# Reading a nanobody interface through its mutants

Target, a GIY-YIG nuclease family protein from Streptomyces: MNDVAFAIGNFDEETGYRPLHIPDRGHENVVYFILNGNRVKIGTTTHLRNRVRALALAPRNVIACVPGDRRKEDELHARFSELRIGRTEWFAFEDPIADAVNDWHARAIVLRRHANANLFAVPHGA

Starting binder, a 125-residue nanobody: QVQLVESGGGSVQAGGSLRLSCVASGDVDNVASYGWFRQAPGKEREGVAALMLVVRSTYYADSVKGRFTVSLDNAKNTVYLQMNSLKPEDTALYYCAATDLLRPNLLDPKEWDYWGQGTQVTVSA

Predicted structure:
């Protein structure tokens, strides 16, 4: 509950859902949540767009992104450890992770309404 | 607040096809998933098909997999259920549903916030 999630980006007019805005360049370290089917990868990177491409997925697959590095990643891996698939960085997509992501989405919306504190800036005119 | 209005139900012989429509209105920009559910007389409501918008993935009950297809025309805010190779056991009142939360168990009726009033599908032998 201590960090703002960046799963919310520009409005996707094709689907009617807001995808995460991901920079084309390097950025400060983040811990990402990437959904593929019934599994979520929780990892860290300074080049999120490249990570998504390396997984052969699309930016929309990033359902949450929080500030942090390896320390934060370890914290989240421990928090969701009962959902971890073997010794991988993939986790079963179940209520504990979904609830955290939904909470972060709600907090991100509130923060944008009161302050423009989104780590991945929302484009003007969106 | 999302309002959902289903249409396209009717009677058809086994082996036939129907296409259900669900027009969504209201706060549709916040919808995370749409789904189709059904309820036959004396039975509990069950999930049929769902569409998770954020990752554009679809989910189907085993009993309809390969025969039913869920889709969205975002320009019209209309969700479709294409039902092919219909069987008498598909006879039910079909409901459109929506949720504004990201949920993993999309075929569970308890995960959904908004419901239409339903459209009847009757498949005769």
């Amino acid at each position: 509950m201590n960090d703002v999630a960046f799963a919310i980006g520009n409005f996707d007019e094709e689907t009617g859902y807001r995808p995460l805005h991901i920079p084309d360049r390097g950025h400060e370290n983040v811990v990402y949540f990437i959904l593929n089917g019934n599994r979520v990868k929780i990892g860290t990177t300074t080049h999120l767009r490249n990570r998504v491409r390396a997984l052969a997925l699309a930016p929309r697959n990033v359902i949450a992104c929080v500030p942090g590095d390896r320390r934060k990643e370890d914290e989240l891996h421990a928090r969701f450890s009962e959902l971890r698939i073997g010794r991988t960085e993939w986790f079963a997509f179940e209520d504990p992770i979904a609830d955290a992501v939904n909470d972060w989405h709600a907090r991100a919306i509130v923060l944008r309404r009161h302050a423009n504190a989104n780590l991945f800036a929302v484009p003007h005119g969106a | 607040q999302v309002q959902l209005v289903e249409s396209g139900g009717g009677s058809v012989q086994a082996g036939g096809s129907l296409r259900l429509s669900c027009v969504a209105s209201g706060d549709v920009d916040n919808v995370a998933s749409y789904g189709w559910f059904r309820q036959a007389p004396g039975k509990e409501r069950e999930g049929v098909a769902a569409l998770m918008l954020v990752v554009r993935s679809t989910y189907y009950a085993d009993s309809v997999k390969g025969r039913f297809t869920v889709s969205l025309d975002n320009a019209k805010n209309t969700v479709y259920l294409q039902m092919n190779s219909l069987k008498p056991e598909d006879t039910a009142l079909y409901y459109c549903a929506a949720t504004d939360l990201l949920r993993p168990n999309l075929l569970d009726p308890k995960e959904w916030d908004y419901w239409g009033q339903g459209t009847q599908v009757t498949v005769s032998a």

The site combines an acidic target loop around Phe11 to Tyr17, strand residues Leu35 and Ile63, and a loop and helix from Phe93 to Asn102. The binder's CDR1 and CDR2 loops meet the first region, CDR2 also reaches Leu35, and CDR3 covers Ile63 and the last region.

All structures and binding effects here are computed, and none is measured. Numbering runs sequentially along each chain, without an antibody scheme. Every replacement is in the binder, and each mutant is compared with the parent, the best design up to that point.

## Mutant 1

Do leucine in place of Asp29 and arginine in place of Asn30 compromise recognition of the target?

Prediction: Yes, severely.

In CDR1, Asp29 rests against target Phe11, while Asn30 has no steady partner. The mutant removes a negative charge and adds a positive one, which might seem to suit an acidic loop. Yet it has no reliable docked position, and the contacts do not explain why. The starting design remains the parent.

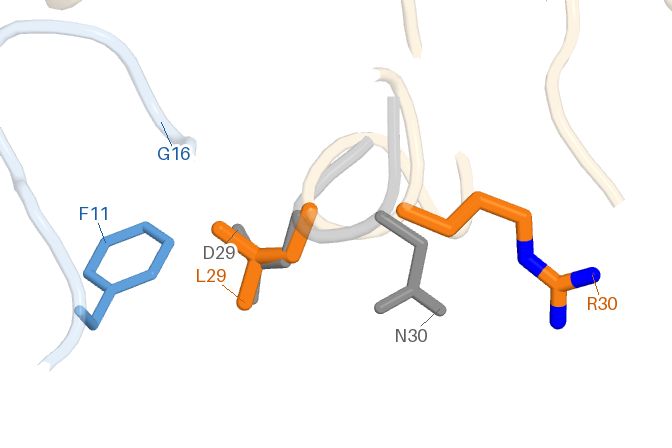
Leu29 and Arg30 overlaid on the parent's pose near target Phe11 and Gly16, with old side chains gray, new ones orange and target residues blue. Here and below, any dashes link polar atoms that lie close in one sampled model; the text follows the consensus of the predictions, so the two can differ.

## Mutant 2

Which label fits serine in place of Arg56, threonine in place of Leu102 and tryptophan in place of Pro104: beneficial, detrimental or neutral?

Prediction: Strongly detrimental.

Arg56 in CDR2 forms salt bridges with target Asp12 and Glu14. In CDR3, Leu102 lies against target Ile63 and Phe93, and Pro104 against target Phe93, Glu94, Asp95 and Ala98. No dependable pose remains. Threonine offers less nonpolar surface, and tryptophan trades proline's rigidity for bulk, but the blame cannot be divided.

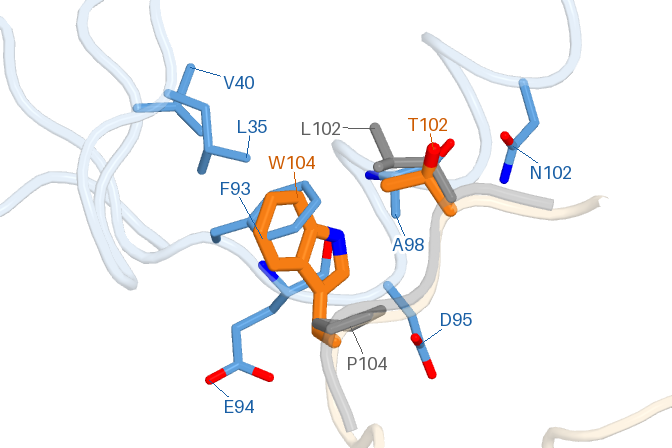
Trp104 and Thr102 overlaid on the parent's pose near target Phe93, Glu94, Asp95 and Ala98.

## Mutant 3

Do serine in place of Asp29, glycine in place of Arg56 and histidine in place of Asn105 make this a better binder?

Prediction: No, a far worse one.

The parent uses Asp29 against target Phe11 and Arg56 against the acidic loop, while Asn105 in CDR3 only grazes target Glu94. Glycine cannot form arginine's salt bridges, but any of the three replacements could contribute to the mutant's uncertain placement.

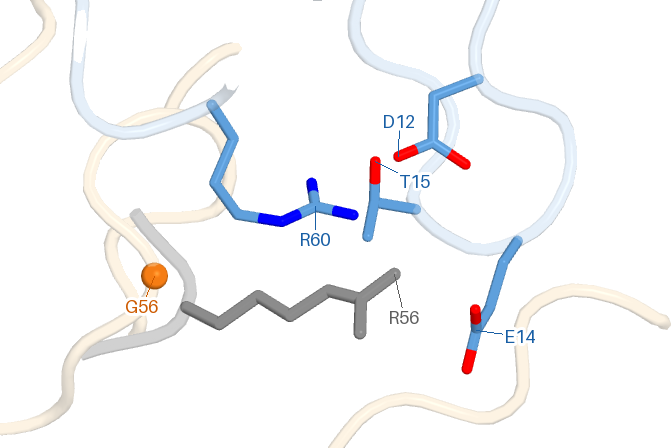
Gly56 overlaid on the parent's pose near target Asp12, Glu14, Thr15 and Arg60.

## Mutant 4

Consider glutamine in place of both Leu53 and Leu101. Does this raise, lower or preserve binding?

Prediction: It lowers binding.

Leu53 in CDR2 leans on target Tyr17, and Leu101 in CDR3 on target Asn102. Glutamine puts a polar amide where each had a hydrocarbon tip. The mutant has no convincing pose, perhaps because at least one of these contacts benefits from nonpolar packing.

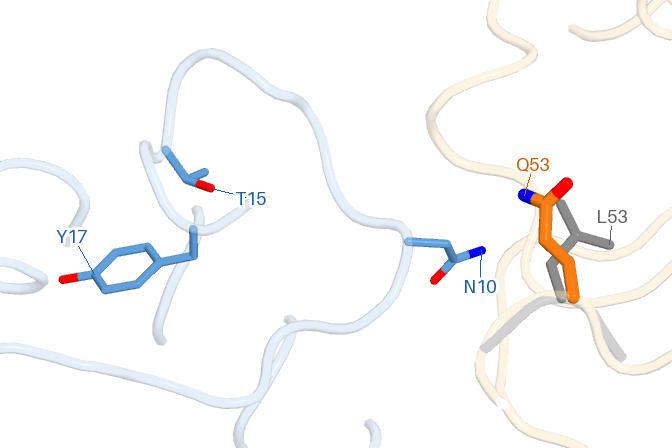
Gln53 shown with target Asn10, Thr15 and Tyr17.

## Mutant 5

With glutamate in place of both Tyr59 and Leu101, how well does the nanobody bind?

Prediction: Probably far less well than before.

Tyr59 in CDR2 just brushes target Gly37, and Leu101 contacts target Asn102. No clear docking emerges. Two added negative charges may be unwelcome at a site already rich in acidic residues, and partly burying a carboxylate costs it favorable contact with water.

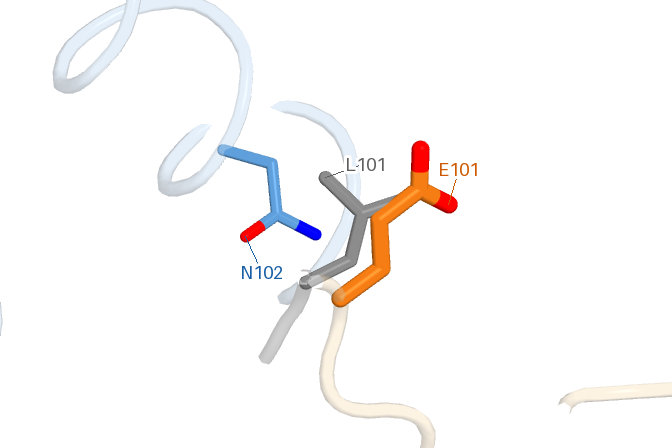
Glu101 overlaid on the parent's pose beside target Asn102.

## Mutant 6

Is asparagine in place of Leu53, together with lysine in place of Arg103, an upgrade?

Prediction: No, a steep downgrade.

Leu53 sits against target Tyr17, whereas Arg103 in CDR3 hardly reaches target Phe93. Lysine keeps the positive charge, so the polar asparagine is the more obvious suspect. Without a trustworthy pose or a single replacement to compare, that remains a guess.

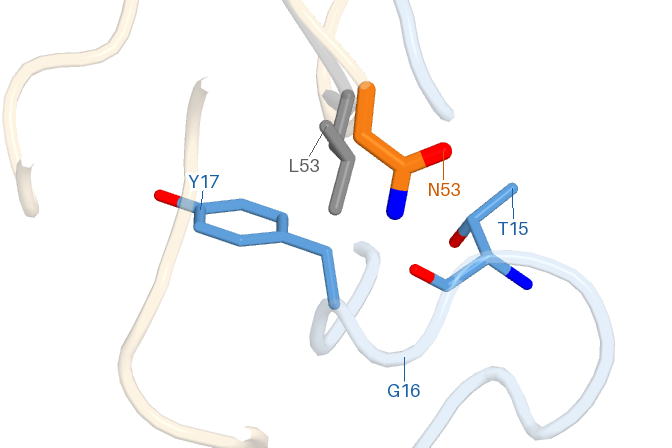
Asn53 overlaid on the parent's pose near target Thr15, Gly16 and Tyr17.

## Mutant 7

Do threonine in place of Val31, glycine in place of Ala32 and tyrosine in place of Arg103 compromise recognition?

Prediction: Yes, recognition is badly compromised.

The two CDR1 residues only skim target Tyr17, and Arg103 skims target Phe93. Such light contacts do not account for the loss of a settled pose. These residues may help shape the binder's loops, which glycine in particular could loosen.

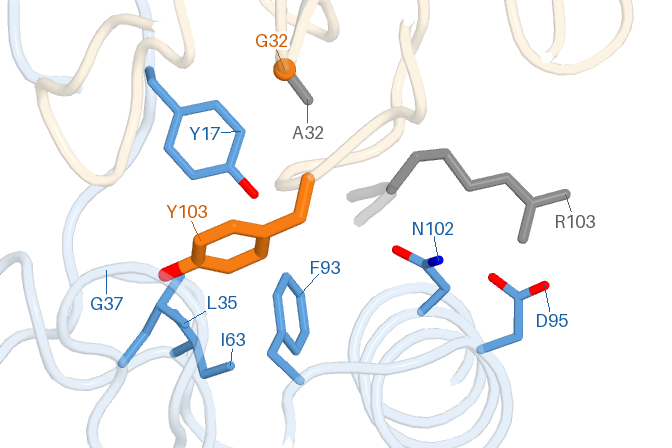
Tyr103 and Gly32 overlaid on the parent's pose, with target Tyr17, Ile63 and Phe93.

## Mutant 8

Choose a label for phenylalanine in place of Leu53 with isoleucine in place of Val54: beneficial, detrimental or neutral.

Prediction: Highly detrimental.

Both original CDR2 residues press on target Tyr17. Both replacements stay hydrophobic but grow, and the mutant cannot be placed with confidence. Crowding is a plausible cause, since a side chain must match the available space as well as its chemistry.

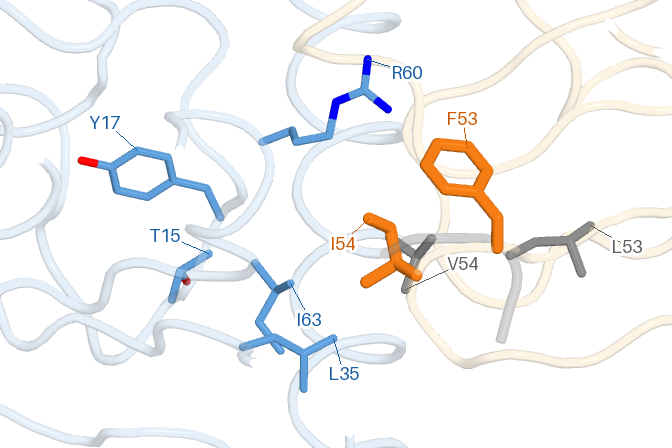
Ile54 and Phe53 shown with target Tyr17, Leu35 and Ile63.

## Mutant 9

Do tyrosine in place of Asp29 and glutamine in place of Leu53 make this a better binder?

Prediction: No, it is about the same.

Position 29 leaves target Phe11 and lightly touches target Thr15 and Tyr17. Gln53 has no steady contact, and binder Arg56 loses both salt bridges and its packing with target Thr15. The contacts do not reveal what compensates, but neither Leu53 nor those bridges appears indispensable. The starting design is still the parent.

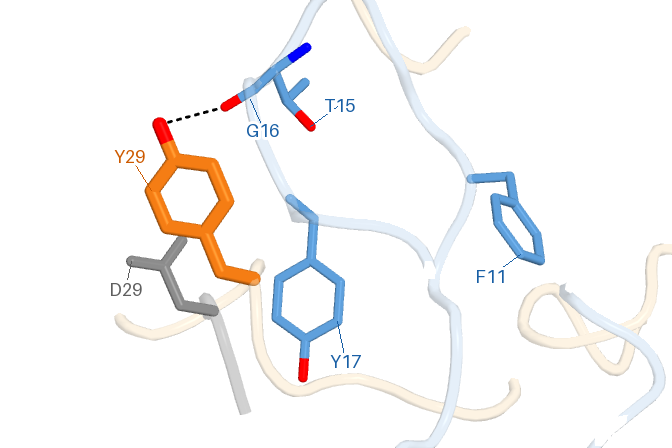
Tyr29 shown with target Phe11, Thr15, Gly16 and Tyr17.

## Mutant 10

Consider isoleucine in place of both Val54 and Val55. Does this raise, lower or preserve binding?

Prediction: It raises binding.

Ile54 keeps valine's contact with target Tyr17 and adds target Ile63. Ile55 keeps target Leu35 and adds target Asn61. Elsewhere, binder Leu102 gains target Val101, while binder Asp29 loses target Phe11.

One extra carbon apiece probably fills space while preserving valine's branched shape. Since mutant 8 also carries Ile54, suspicion there shifts toward Phe53. This mutant becomes the parent.

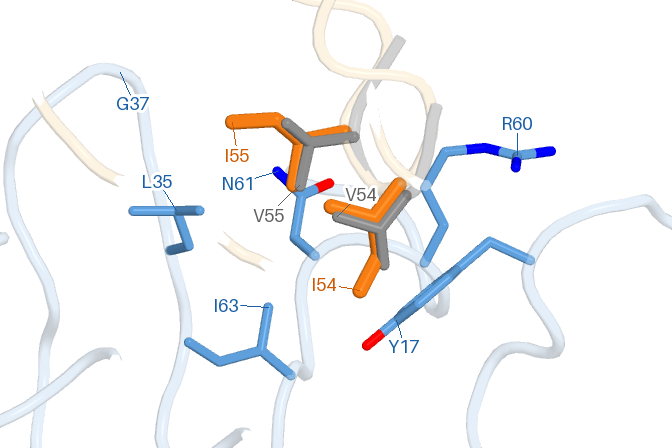
Ile55 and Ile54 shown with target Tyr17, Leu35, Asn61 and Ile63.

## Mutant 11

With arginine in place of Asn30 and tyrosine in place of Arg56, how well does the nanobody bind?

Prediction: Probably better than before.

Asn30 only brushes target Tyr17, whereas Arg30 lies along target Phe11 and forms a salt bridge with target Glu13. In this parent, Arg56 sits against target Arg60, two positive charges together. Tyr56 is uncharged and scarcely touches it.

The new attraction, the relieved repulsion or both could explain the gain. Arg30 also appears in mutant 1, so its value seems to depend on context. Both replacements pass into the new parent.

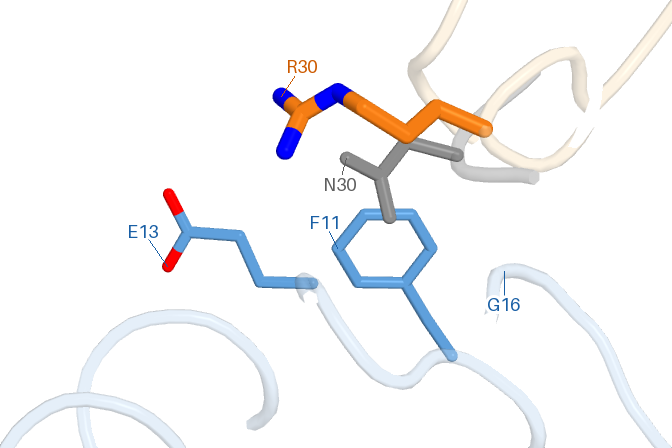
Arg30 shown with target Phe11, Glu13 and Gly16.

## Mutant 12

Is leucine in place of Asp29, together with asparagine in place of Ala32, an upgrade?

Prediction: No, a major downgrade.

Asp29 now only grazes target Gly16 and Tyr17, while Ala32 nestles against that tyrosine. The mutant finds no secure pose. A larger, polar asparagine may fit poorly where a methyl group meets the ring, though its effect is not isolated.

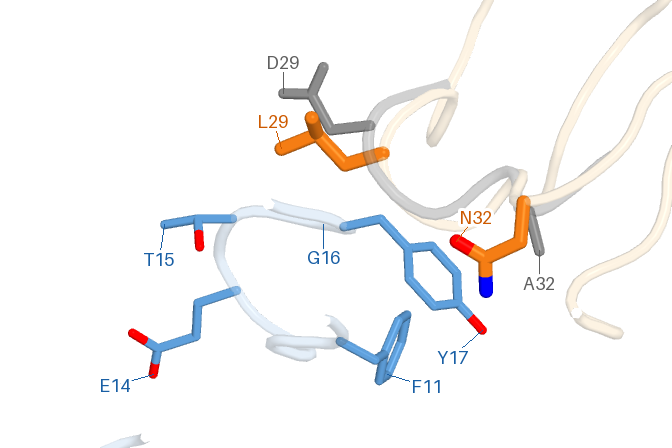
Leu29 and Asn32 overlaid on the parent's pose near target Glu14, Thr15 and Tyr17.

## Mutant 13

Do isoleucine in place of Leu102 and histidine in place of Asn105 compromise recognition?

Prediction: Yes, greatly.

Leu102 fits among target Ile63, Phe93 and Val101, and its backbone hydrogen-bonds to target Asn102. Binder Asn105 now hydrogen-bonds to target Glu94. Isoleucine branches closer to the backbone than leucine, and histidine changes the hydrogen-bond geometry. Either could explain why the docking becomes unreliable.

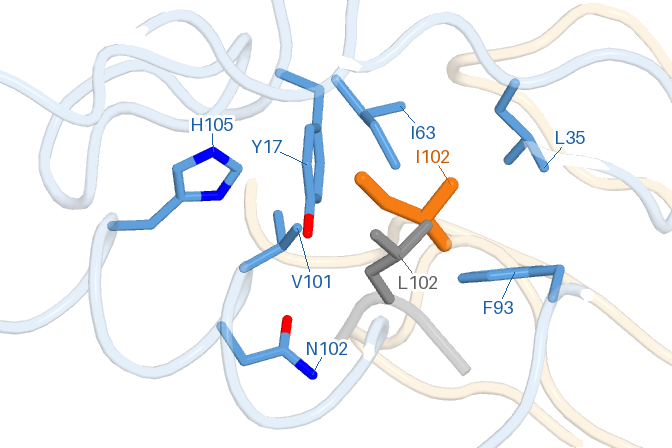
Ile102 overlaid on the parent's pose among target Ile63, Phe93, Val101 and Asn102.

## Mutant 14

Which label fits leucine in place of Asp29, glycine in place of Tyr56 and lysine in place of Glu111: beneficial, detrimental or neutral?

Prediction: Beneficial.

Leu29 packs against target Glu14 and Thr15, where aspartate only skimmed target Gly16 and Tyr17. Gly56, like tyrosine, makes little contact with target Arg60. In CDR3, Glu111 sits near the like charge of target Asp95, and Lys111 turns that pairing into a salt bridge.

The charge reversal is an appealing explanation, but the credit is shared. Leu29 and Gly56 both occur in earlier mutants that fare poorly, a reminder that accompanying replacements matter. All three carry forward into the new parent.

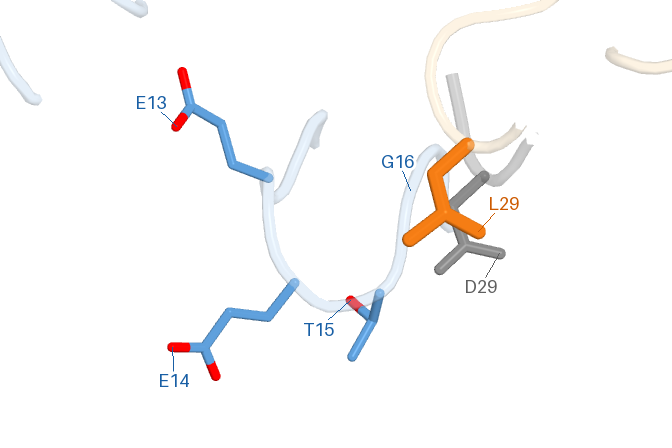
Leu29 shown with target Glu13, Glu14, Thr15 and Gly16.

## Mutant 15

Do asparagine in place of Ala32 and histidine in place of Asn105 make this a better binder?

Prediction: No, a much worse one.

Position 32 loses its light touch on target Tyr17, and position 105 its hydrogen bond to target Glu94. Neither finds a steady new partner. The binder shifts, breaking its Tyr59 hydrogen bond to the backbone of target Gly37 and its Pro104 contact with target Ala98. The disturbance thus reaches beyond the replaced residues.

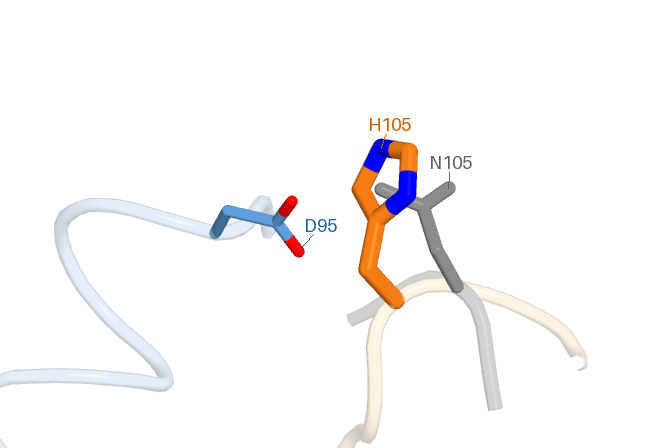
His105 near target Asp95, with the parent overlaid on the new pose.

## Mutant 16

Consider asparagine in place of both Ala32 and Asp108. Does this raise, lower or preserve binding?

Prediction: It lowers binding sharply.

Asn32 trades alanine's slight contact with target Tyr17 for a hydrogen bond to target Arg18, and the binder again moves. Position 108 in CDR3 has no steady target contact before or after. Asn32, shared with mutants 12 and 15, is the likelier cause, and one new hydrogen bond seems insufficient to offset the altered fit.

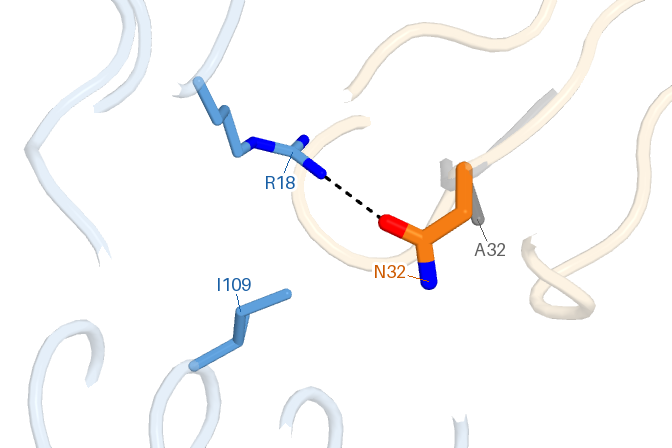
Asn32 with target Arg18 and Ile109, with the parent overlaid on the new pose.

## Mutant 17

With phenylalanine in place of Tyr59, asparagine in place of Asp100 and alanine in place of Leu102, how well does the nanobody bind?

Prediction: Probably much less well than before.

Tyr59 hydrogen-bonds to the backbone of target Gly37, and phenylalanine lacks its hydroxyl. Asp100 in CDR3 only brushes target Tyr17. Alanine is too short to fill leucine's space among target Ile63, Phe93 and Val101. No credible pose results, plausibly through lost packing, lost hydrogen bonding or both.

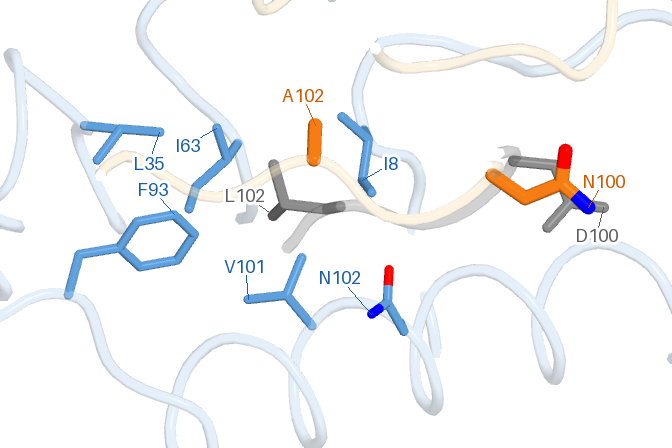
Ala102 and Asn100 overlaid on the parent's pose, with target Ile63, Phe93, Val101 and Asn102.

## The final design

Mutant 14 is the best overall: QVQLVESGGGSVQAGGSLRLSCVASGDVLRVASYGWFRQAPGKEREGVAALMLIIGSTYYADSVKGRFTVSLDNAKNTVYLQMNSLKPEDTALYYCAATDLLRPNLLDPKKWDYWGQGTQVTVSA

It differs from the start by Leu29, Arg30, Ile54, Ile55, Gly56 and Lys111. Its predicted binding is far better, although the modelled interface carries only moderate confidence.

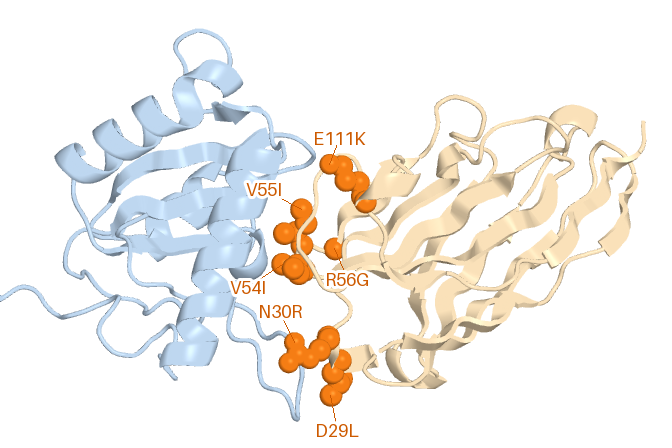
The whole final complex, with the target pale blue, the binder pale orange and side chains that differ from the start as orange spheres.

## What this target wants

The predictions favor a hydrophobic center. Binder Leu102 fits among target Ile63, Phe93 and Val101, with Pro104 against target Phe93 and Ala98, and Leu101 against target Asn102. In CDR2, medium-sized nonpolar side chains suit the site: in the final model, Met52 and Ile55 meet target Leu35, and Ile54 meets target Ile8.

Around that center, they favor positive charges facing acidic residues, with binder Arg30 at target Glu13 and Lys111 at target Asp95. Leucine at binder position 29 packs on the acidic loop, and an uncharged residue at 56 avoids repelling target Arg60. Binder Tyr59 and Asn105 supply hydrogen bonds to target Gly37 and Glu94.

They disfavor asparagine at binder position 32, histidine at 105, polar residues at 101, added negative charge and the tested alternatives to Leu102. Position 53 also calls for care, as only one mutant altered there holds level. Every replacement is tested alongside others, so these preferences are inferences from combinations.